Q: The target is a DUF3060 domain-containing protein from Mycobacterium sp. ITM-2017-0098: MCNQGAVSVSGVDNTIEIQGSCATVTVSGIENIVTVDSAGTIRASGFDNQITYRSGTPEITESGTGNTVEQG

The starting antibody Fv, with VH and VL each numbered sequentially, is: VH: QVQLQQSGAELVKPGASVKISCKASGVTFEKDIINWVKQRPGKGLEWIGQIDSDKDTTNYNGKFKGKATLTADKSSSTAYMQLSSLSSEDSAVYFCARYDRPGKGTREFYWGQGTSVTVSS VL: DIQMTQTTSSLSASLGDRVTISCRASQDINKNLNWYQQKPDGTVKLLIYYASISQSGVPSRFSGSGSGTDYSLTISNLEQEDIATYFCQQAYDWPLTFGGGTKLEIK

Here is the predicted structure of the unmutated complex.
């Protein structure tokens, strides 16, 4: 549950659902699958992480290798 | 065994351009991400940029924007880097490095043998 | 840009020794740290990625550790083939950057 807070996801092969509105979501590590309702900022780094946001217009910063940030 | 074969050494004059190739054997470029790295003696290693052939995207180190152009040809499993307007500072060994994910949970990293570029004055 | 520092540029050790090579980042890179080996003939290969995960085919005597800004590569039971220069590289933010390297020699 995100209440305009900051959430960081790392590690390997995690599947995480984040409910609510985040100020920031940072995903790093390897092959993490992250779904968030909405966010102000989404940052992806590491390898092959997949981030989906359900609504909103986040500021997206992508680095690392093979990461994907999409609205779903 | 996957091998990356880079094109041979280049001796060129200032102001010229070169195009370095990096060919994969044994696999095709499906979800490949190719990094290019410059190594000068005493200056260490510098990342030039990255091409993601699946997403058709290219990202450059700002220091190399305008200097390097990265392309890839999936049908021949070959990545290319063109260096333009060469000067003595471009004399270096250039590596391609491939990130490949042949299966779920499997990650493979390969480096080419390097290509020496010498810019003579 | 994230600066990567390997303060030891050269290291000399004996066969069978255990050595540790340090690498420091100028900011938290959240374990997005790779280690590379460059042999004297110039060939490069990846040893460790994500701070501690070994690449396929890398001998178990190579291990990585660290978090935040401080990372290390440990080589146990040094063998002659381990003569090389070792580079760390952060994979957290573009531009990707490398440490200056640590040259390992065996007495």
């Amino acid at each position: 549950m995100c209440n305009q807070g900051a959430v960081s996801v790392s590690g390997v092969d995690n599947t995480i659902e984040i409910q609510g509105s985040c100020a920031t979501v940072t995903v790093s590590g390897i092959e993490n699958i992250v779904t968030v309702d909405s966010a102000g900022t989404i940052r992806a780094s590491g390898f092959d992480n997949q981030i989906t946001y359900r609504s909103g217009t986040p500021e997206i910063t992508e680095s690392g290798t093979g990461n994907t940030v999409e609205q779903g | 065994q996957v091998q990356l074969q880079q094109s041979g050494a280049e001796l060129v004059k200032p102001g010229a351009s070169v195009k370095i190739s990096c060919k994969a054997s044994g696999v095709t470029f499906e979800k490949d991400i190719i990094n290019w790295v410059k190594q000068r003696p005493g200056k260490g290693l510098e990342w030039i940029g990255q091409i993601d052939s699946d997403k058709d995207t290219t990202n450059y180190n700002g220091k190399f924007k305008g200097k390097a152009t990265l392309t890839a040809d999936k049908s021949s499993s070959t990545a290319y880097m063109q260096l333009s307007s060469l000067s003595s500072e471009d004399s270096a060994v250039y590596f391609c490095a491939r990130y490949d994910r042949p299966g779920k949970g499997t990650r493979e990293f390969y480096w080419g043998q390097g290509t020496s570029v010498t810019v003579s004055s | 840009d994230i600066q990567m520092t390997q303060t030891t540029s050269s290291l000399s050790a004996s066969l069978g020794d255990r050595v540790t090579i340090s690498c420091r980042a100028s900011q938290d890179i959240n374990k997005n740290l790779n280690w590379y080996q460059q042999k004297p003939d110039g060939t490069v290969k990846l040893l460790i990625y994500y701070a501690s995960i070994s690449q396929s085919g890398v001998p178990s005597r190579f291990s990585g550790s660290g978090s935040g800004t401080d990372y290390s590569l440990t080589i146990s039971n040094l063998e002659q083939e381990d003569i090389a220069t070792y580079f760390c590289q952060q994979a957290y933010d573009w531009p990707l950057t490398f440490g200056g390297g640590t040259k390992l020699e065996i007495k």

A: The structures here are modelled, so every binding effect is a prediction, not a measurement.

Q: Is VH G105R predicted to make this a weaker binder?

A: Not weaker, just about equivalent, so the starting design remains the current lead. In CDR-H3, VH Gly105 only grazes target Glu31, while arginine forms a salt bridge with target Asp13. That extra charge pair brings no apparent benefit.

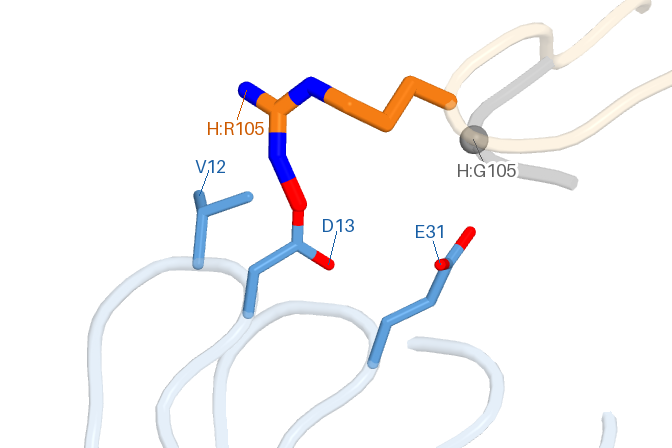
VH G105R is shown with the old residue in gray, the new in orange and target Val12, Asp13 and Glu31 in blue. Dashes in these pictures mark polar contacts in a single prediction; some don't hold up in repeat predictions, and the text doesn't count them.

Q: Does VL N32L strengthen predicted binding?

A: Yes, it does, and this design becomes the current lead. VL Asn32 in CDR-L1 only skims the target, whereas leucine rests against target Gly46 and Phe47. A nonpolar side chain probably suits that glycine and aromatic ring better than an amide does.

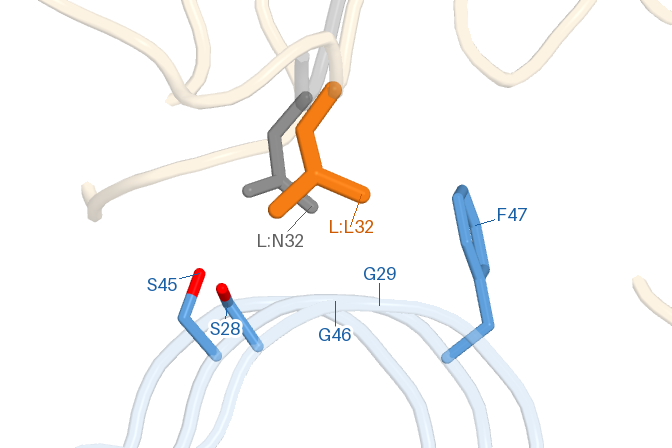
VL N32L is shown with target Ser28, Gly29, Ser45, Gly46 and Phe47.

Q: Give me a call on VL L32F+Y50F: keep, cut, or indifferent?

A: Cut; predicted binding worsens sharply. VL Phe32 spreads onto target Ser28, Gly29 and Ile30. In CDR-L2, VL Tyr50 covers target Gly11, Val12, Gly29 and Ile30 and hydrogen-bonds to the Gly11 backbone, but its replacement retains only Ile30. The two rings may compete for space.

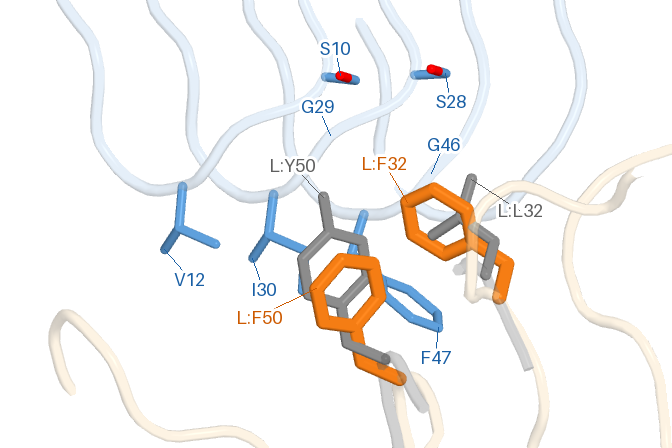
VL L32F+Y50F is shown with target Val12, Ser28, Gly29, Ile30 and Phe47.

Q: Might VL Y50F alone make a weaker binder?

A: Not weaker; it is predicted to be about equivalent, and the current lead keeps tyrosine. Phenylalanine loses the hydrogen bond to target Gly11 but covers the same four residues, suggesting that the hydroxyl is dispensable here.

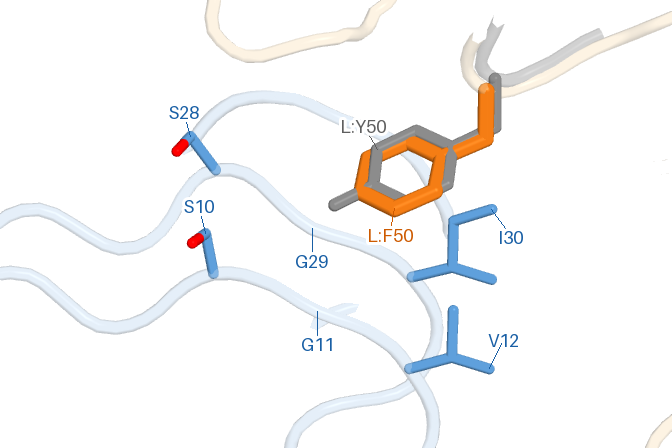
VL Y50F is shown with target Gly11, Val12, Gly29 and Ile30.

Q: Does VH Y99H strengthen binding?

A: No, modelled binding gets weaker, so tyrosine stays. VH Tyr99 in CDR-H3 lies against target Phe47, Asp48 and Thr65. Histidine preserves a hydrogen bond to Asp48 but loses Phe47, perhaps because its smaller, more polar ring cannot span the patch.

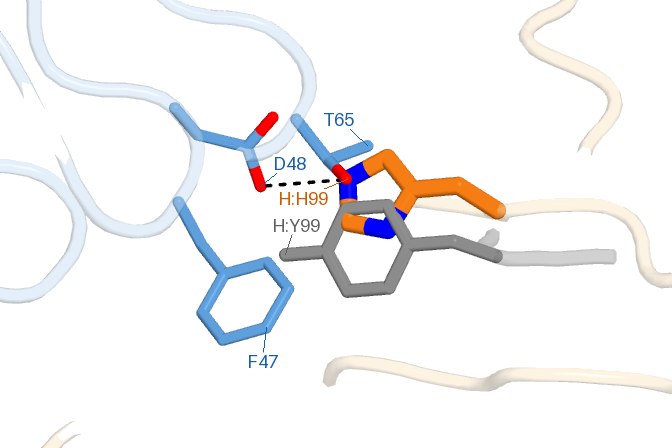
VH Y99H is shown with target Phe47, Asp48 and Thr65.

Q: Keep, cut, or indifferent on VL L32F alone?

A: Cut; predicted binding worsens. Phenylalanine touches more target residues than leucine, but VH Arg107 and VL Tyr49 lose target Ile30, and VL Tyr50 loses its bond to target Gly11. The larger ring seems to gain ground at its neighbours' expense.

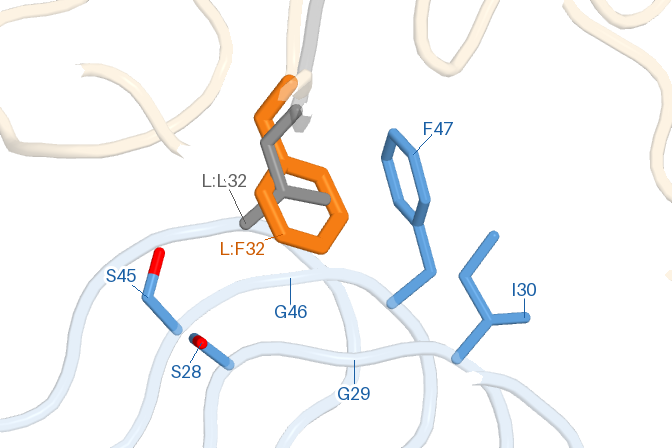
VL L32F is shown with target Ser28, Gly29, Ile30, Gly46 and Phe47.

Q: I wonder whether VH I33S makes a weaker binder.

A: Yes, a much weaker one in the predictions, and it is dropped. VH Ile33 in CDR-H1 sits against target Thr65. With serine, the complex cannot be placed reliably, so lost nonpolar packing is only a possible explanation.

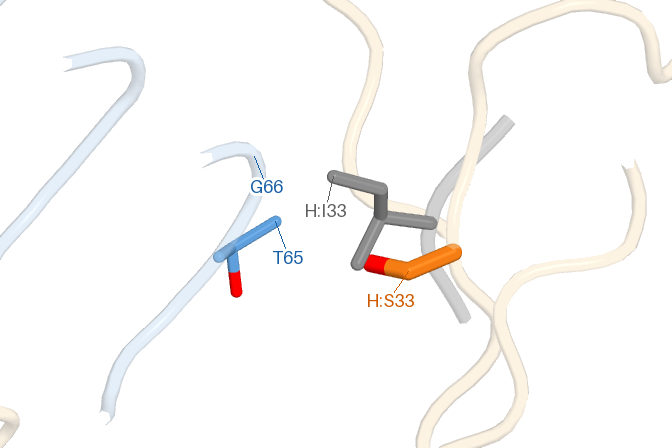
VH I33S is shown with target Thr65 and Gly66.

Q: Does VH R101M+R107M strengthen binding?

A: Yes, computed binding strengthens, and both mutations enter the current lead. In CDR-H3, VH residue 101 trades a salt bridge with target Asp48 for packing against target Glu31. VH residue 107 gives up target Ile30 and a salt bridge with Glu31 to meet target Phe47. Nonpolar packing may be worth more here than charge pairs that must shed water, though neither mutation can be credited alone.

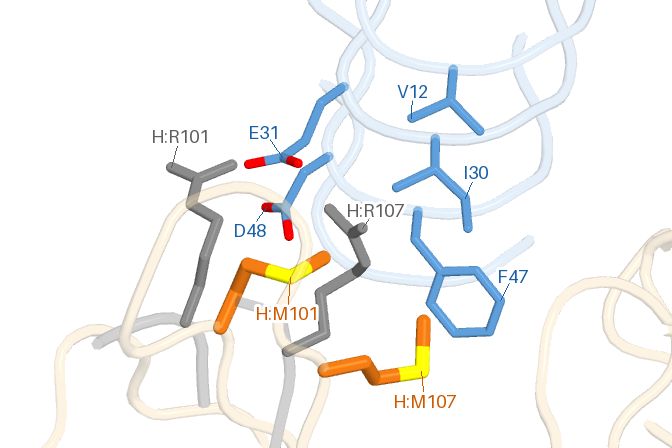
VH R101M+R107M is shown with target Ile30, Glu31, Phe47 and Asp48.

Q: What is your call on VL A91G?

A: Indifferent; predicted binding is about flat, so alanine stays. VL Ala91 in CDR-L3 contacts target Phe47, while glycine only brushes that area. The methyl group apparently contributes little.

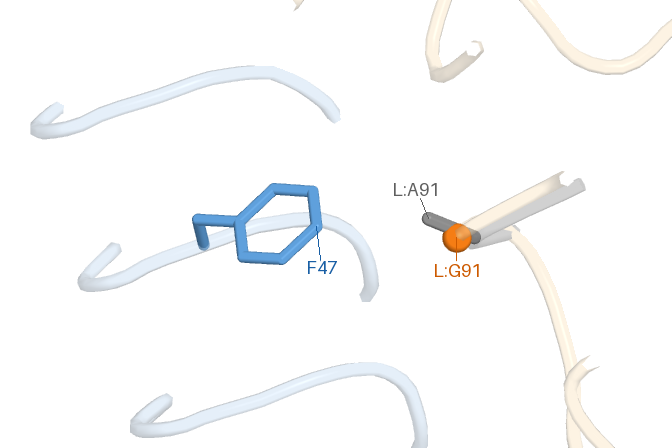
VL A91G is shown with target Phe47.

Q: Could you tell me if VH M101R+K104P+M107L makes a weaker binder?

A: Not weaker, just about equivalent as modelled, and the current lead stands. VH Arg101 forms salt bridges with target Glu31 and Asp48, while proline removes the one between VH Lys104 and target Asp13. VH Leu107 meets target Phe47 as methionine does. Gains and losses may cancel, or these charge pairs may matter little.

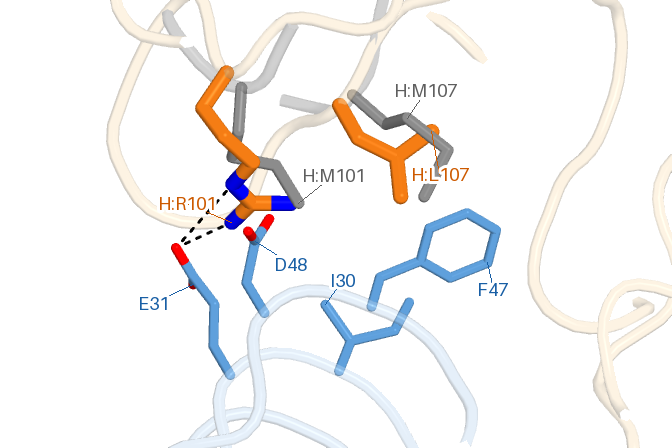
VH M101R+M107L is shown with target Ile30, Glu31, Phe47 and Asp48.

Q: Does VH D52L + VL D93F strengthen binding?

A: No, predicted binding gets far weaker, and both are discarded. VH Asp52 in CDR-H2 has only marginal contact with target Gly66, and leucine finds no stable partner. VL Asp93 in CDR-L3 makes a salt bridge with target Arg43 and a hydrogen bond with target Ser63, neither of which a phenylalanine side chain can supply. That loss is a plausible cause, but the VH mutation may also hurt.

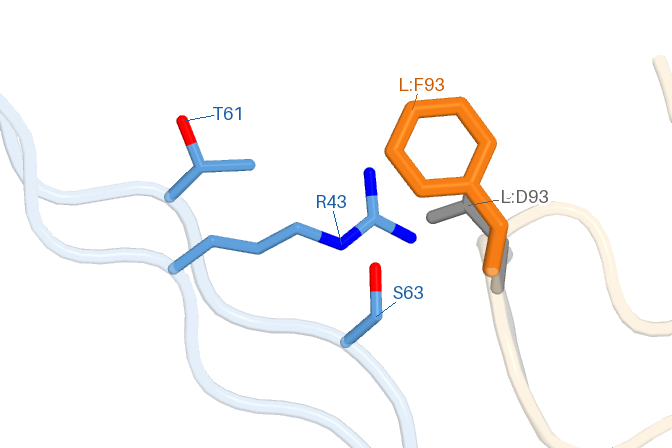
VL D93F is shown with target Arg43, Thr61 and Ser63.

Q: Keep, cut, or indifferent on VL L32S+Y49H+Y92F?

A: Cut; computed binding worsens greatly. VL Ser32 scarcely reaches target Gly29, Gly46 and Phe47, which leucine covers. Framework residue VL His49 loses most of tyrosine's contact with target Ile30, and VL Phe92 in CDR-L3 keeps target Ser45 but loses Arg43. Packing thins at three places, so the blame cannot be assigned to one.

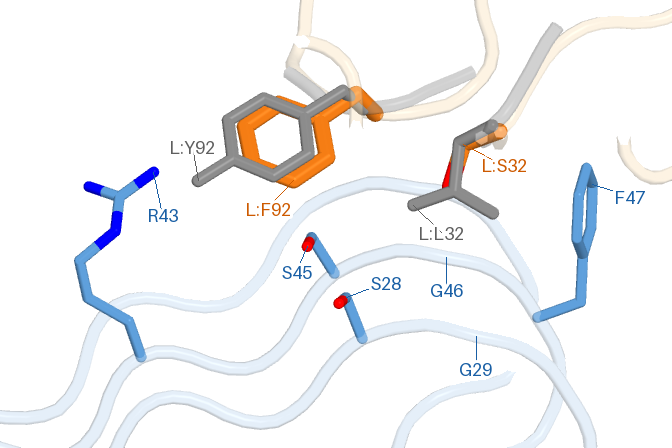
VL L32S+Y92F is shown with target Gly29, Arg43, Ser45, Gly46 and Phe47.

Q: Would VH D52S+K55R + VL L32F make a weaker binder?

A: Yes, it is predicted to be far weaker and is not carried forward. In the current lead, VH Asp52 grazes target Gly66, VH Lys55 in CDR-H2 bonds to target Glu62 and the Asn67 backbone, and VL Leu32 covers the target's Phe47 patch. The new design has no trustworthy bound arrangement to compare. VL L32F is unfavourable alone and may contribute.

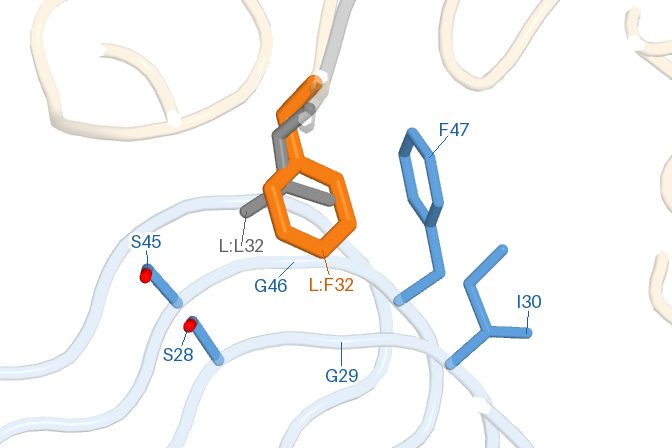
VL L32F is shown with target Ser28, Gly29, Ile30, Ser45, Gly46 and Phe47.

Q: Does VH D52K + VL Y49L strengthen binding?

A: No, modelled binding gets much weaker, so neither is kept. VL Leu49 retains target Ile30 and adds Phe47, while VH residue 52 shifts its faint contact from target Gly66 to Asn67. Elsewhere, VH Lys55 loses its hydrogen bond to target Asn67, and VL Asp93 and Trp94 lose theirs to target Ser63. Reversing the charge may disturb this polar region, though that effect is not isolated.

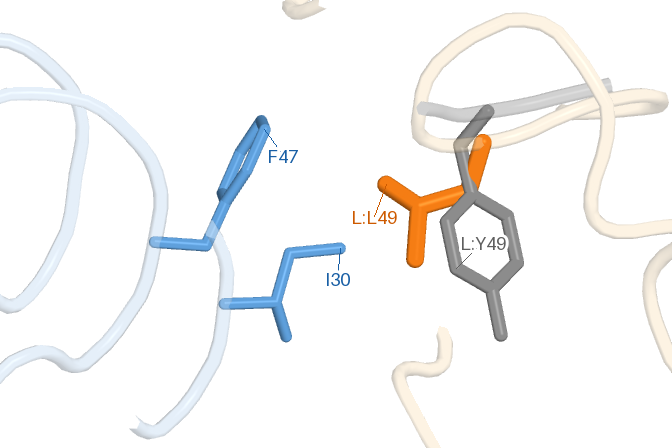
VL Y49L is shown with target Ile30 and Phe47.

Q: Give me a call on VL A91H.

A: Keep; predicted binding improves, making this the current lead. Both alanine and histidine contact target Phe47, and VL Trp94 loses its packing against target Gly64. A ring might fit Phe47 better than a methyl group, but the contacts do not explain the gain.

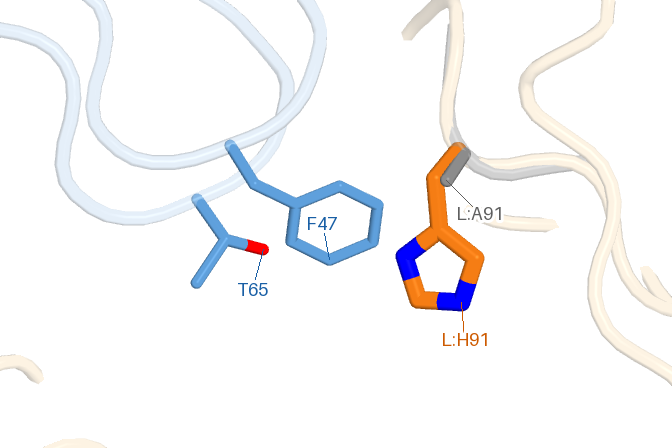
VL A91H is shown with target Phe47 and Thr65.

Q: I wonder if VH I33V+G105R makes a weaker binder.

A: Yes, weaker by prediction, so the current lead stands. VH Val33 still meets target Thr65, with one carbon fewer. VH Arg105 contacts target Val12 but loses glycine's backbone hydrogen bond to target Glu31. VH G105R is neutral in the starting design, which casts suspicion on valine, but that design lacks this bond, so either mutation could be responsible.

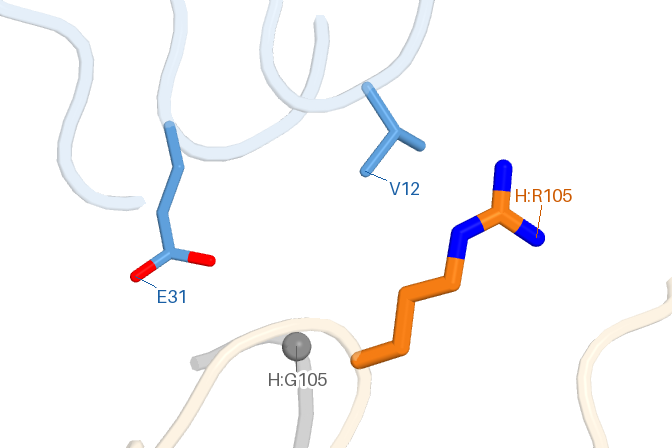
VH G105R is shown with target Val12 and Glu31.

Q: Does VH K55R + VL N34T+D93Q strengthen binding?

A: Yes, it strengthens predicted binding, and all three join the current lead. VH Arg55 exchanges lysine's links to target Glu62 and Asn67 for hydrogen bonds to target Thr68 and the Gly66 backbone. VL Gln93 hydrogen-bonds to target Arg43, replacing aspartate's salt bridge and its bond to target Ser63. In CDR-L1, VL Asn34 just reaches target Phe47, and threonine has no lasting contact. Meanwhile VH Phe109 gains target Phe47, and the VL His91 backbone bonds to target Ser45, so the benefit may be partly indirect and cannot be pinned on one mutation.

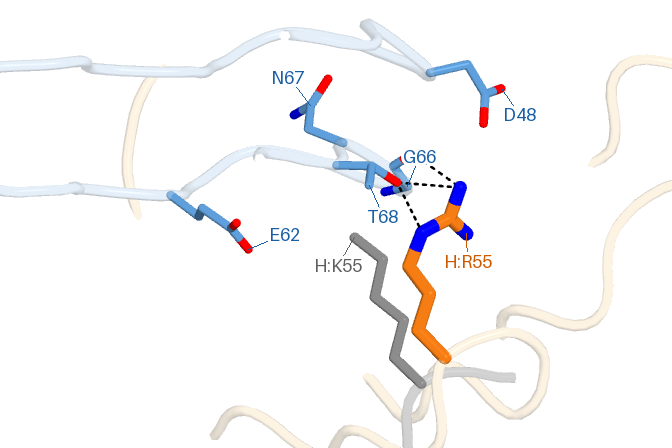
VH K55R is shown with target Glu62, Gly66, Asn67 and Thr68.

Q: Keep, cut, or indifferent on VL Y50L?

A: Cut; expected binding worsens. Leucine retains target Ile30 but loses Gly11, Val12 and Gly29, along with the hydrogen bond. Since VL Y50F alone is tolerated, the broad, flat ring is probably what matters.

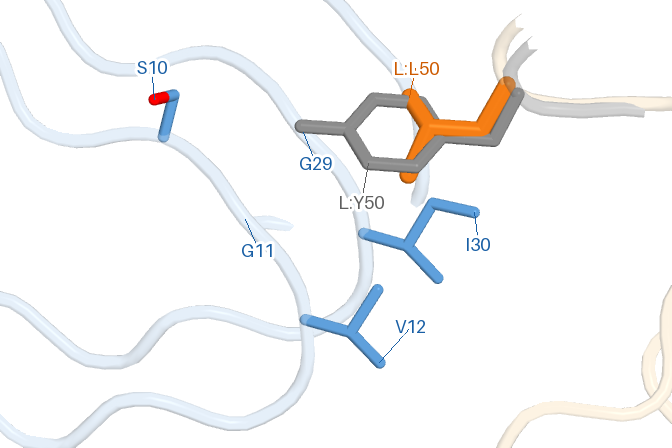
VL Y50L is shown with target Gly11, Val12, Gly29 and Ile30.

Q: Which design is best overall?

A: The one carrying VH K55R+R101M+R107M and VL N32L+N34T+A91H+D93Q, which is predicted to bind far better than the start: VH: QVQLQQSGAELVKPGASVKISCKASGVTFEKDIINWVKQRPGKGLEWIGQIDSDRDTTNYNGKFKGKATLTADKSSSTAYMQLSSLSSEDSAVYFCARYDMPGKGTMEFYWGQGTSVTVSS VL: DIQMTQTTSSLSASLGDRVTISCRASQDINKLLTWYQQKPDGTVKLLIYYASISQSGVPSRFSGSGSGTDYSLTISNLEQEDIATYFCQQHYQWPLTFGGGTKLEIK

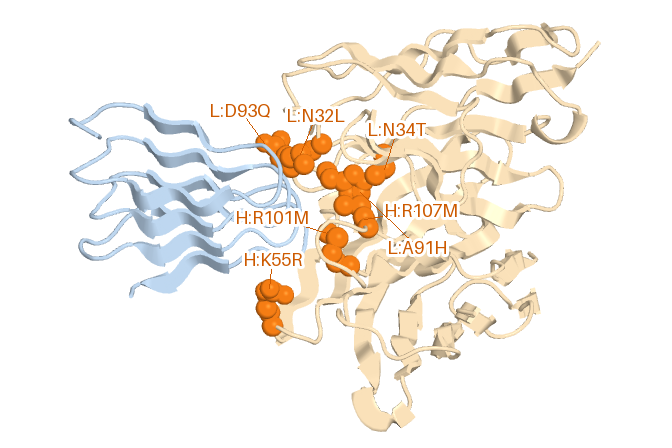
The whole final complex is shown with the target in pale blue, the binder in pale orange and side chains that differ from the start as orange spheres.

Q: What does this target want from a binder?

A: The predictions favour nonpolar and ring-bearing side chains around target Phe47: leucine at VL 32, histidine at VL 91 and tyrosine at VH 99, each supported by a single mutation. VH Met107 and Phe109 complete that cluster, with the methionine favoured jointly with VH Met101. The target's Gly11, Val12, Gly29 and Ile30 patch appears to want an aromatic ring at VL 50, and target Thr65 is best served by isoleucine at VH 33.

Around that core, the favoured design uses hydrogen bonds, from VH Arg55 to target Gly66 and Thr68, from VL Tyr92 and Gln93 to target Arg43, and from VL Trp94 to target Ser63 and Gly64. Extra salt bridges from CDR-H3 show no predicted advantage.

The predictions argue against phenylalanine at VL 32, leucine at VL 50, histidine at VH 99 and serine at VH 33. They also suggest caution with VH Asp52 and VL Tyr49, since every design replacing either fares far worse, although always alongside other mutations.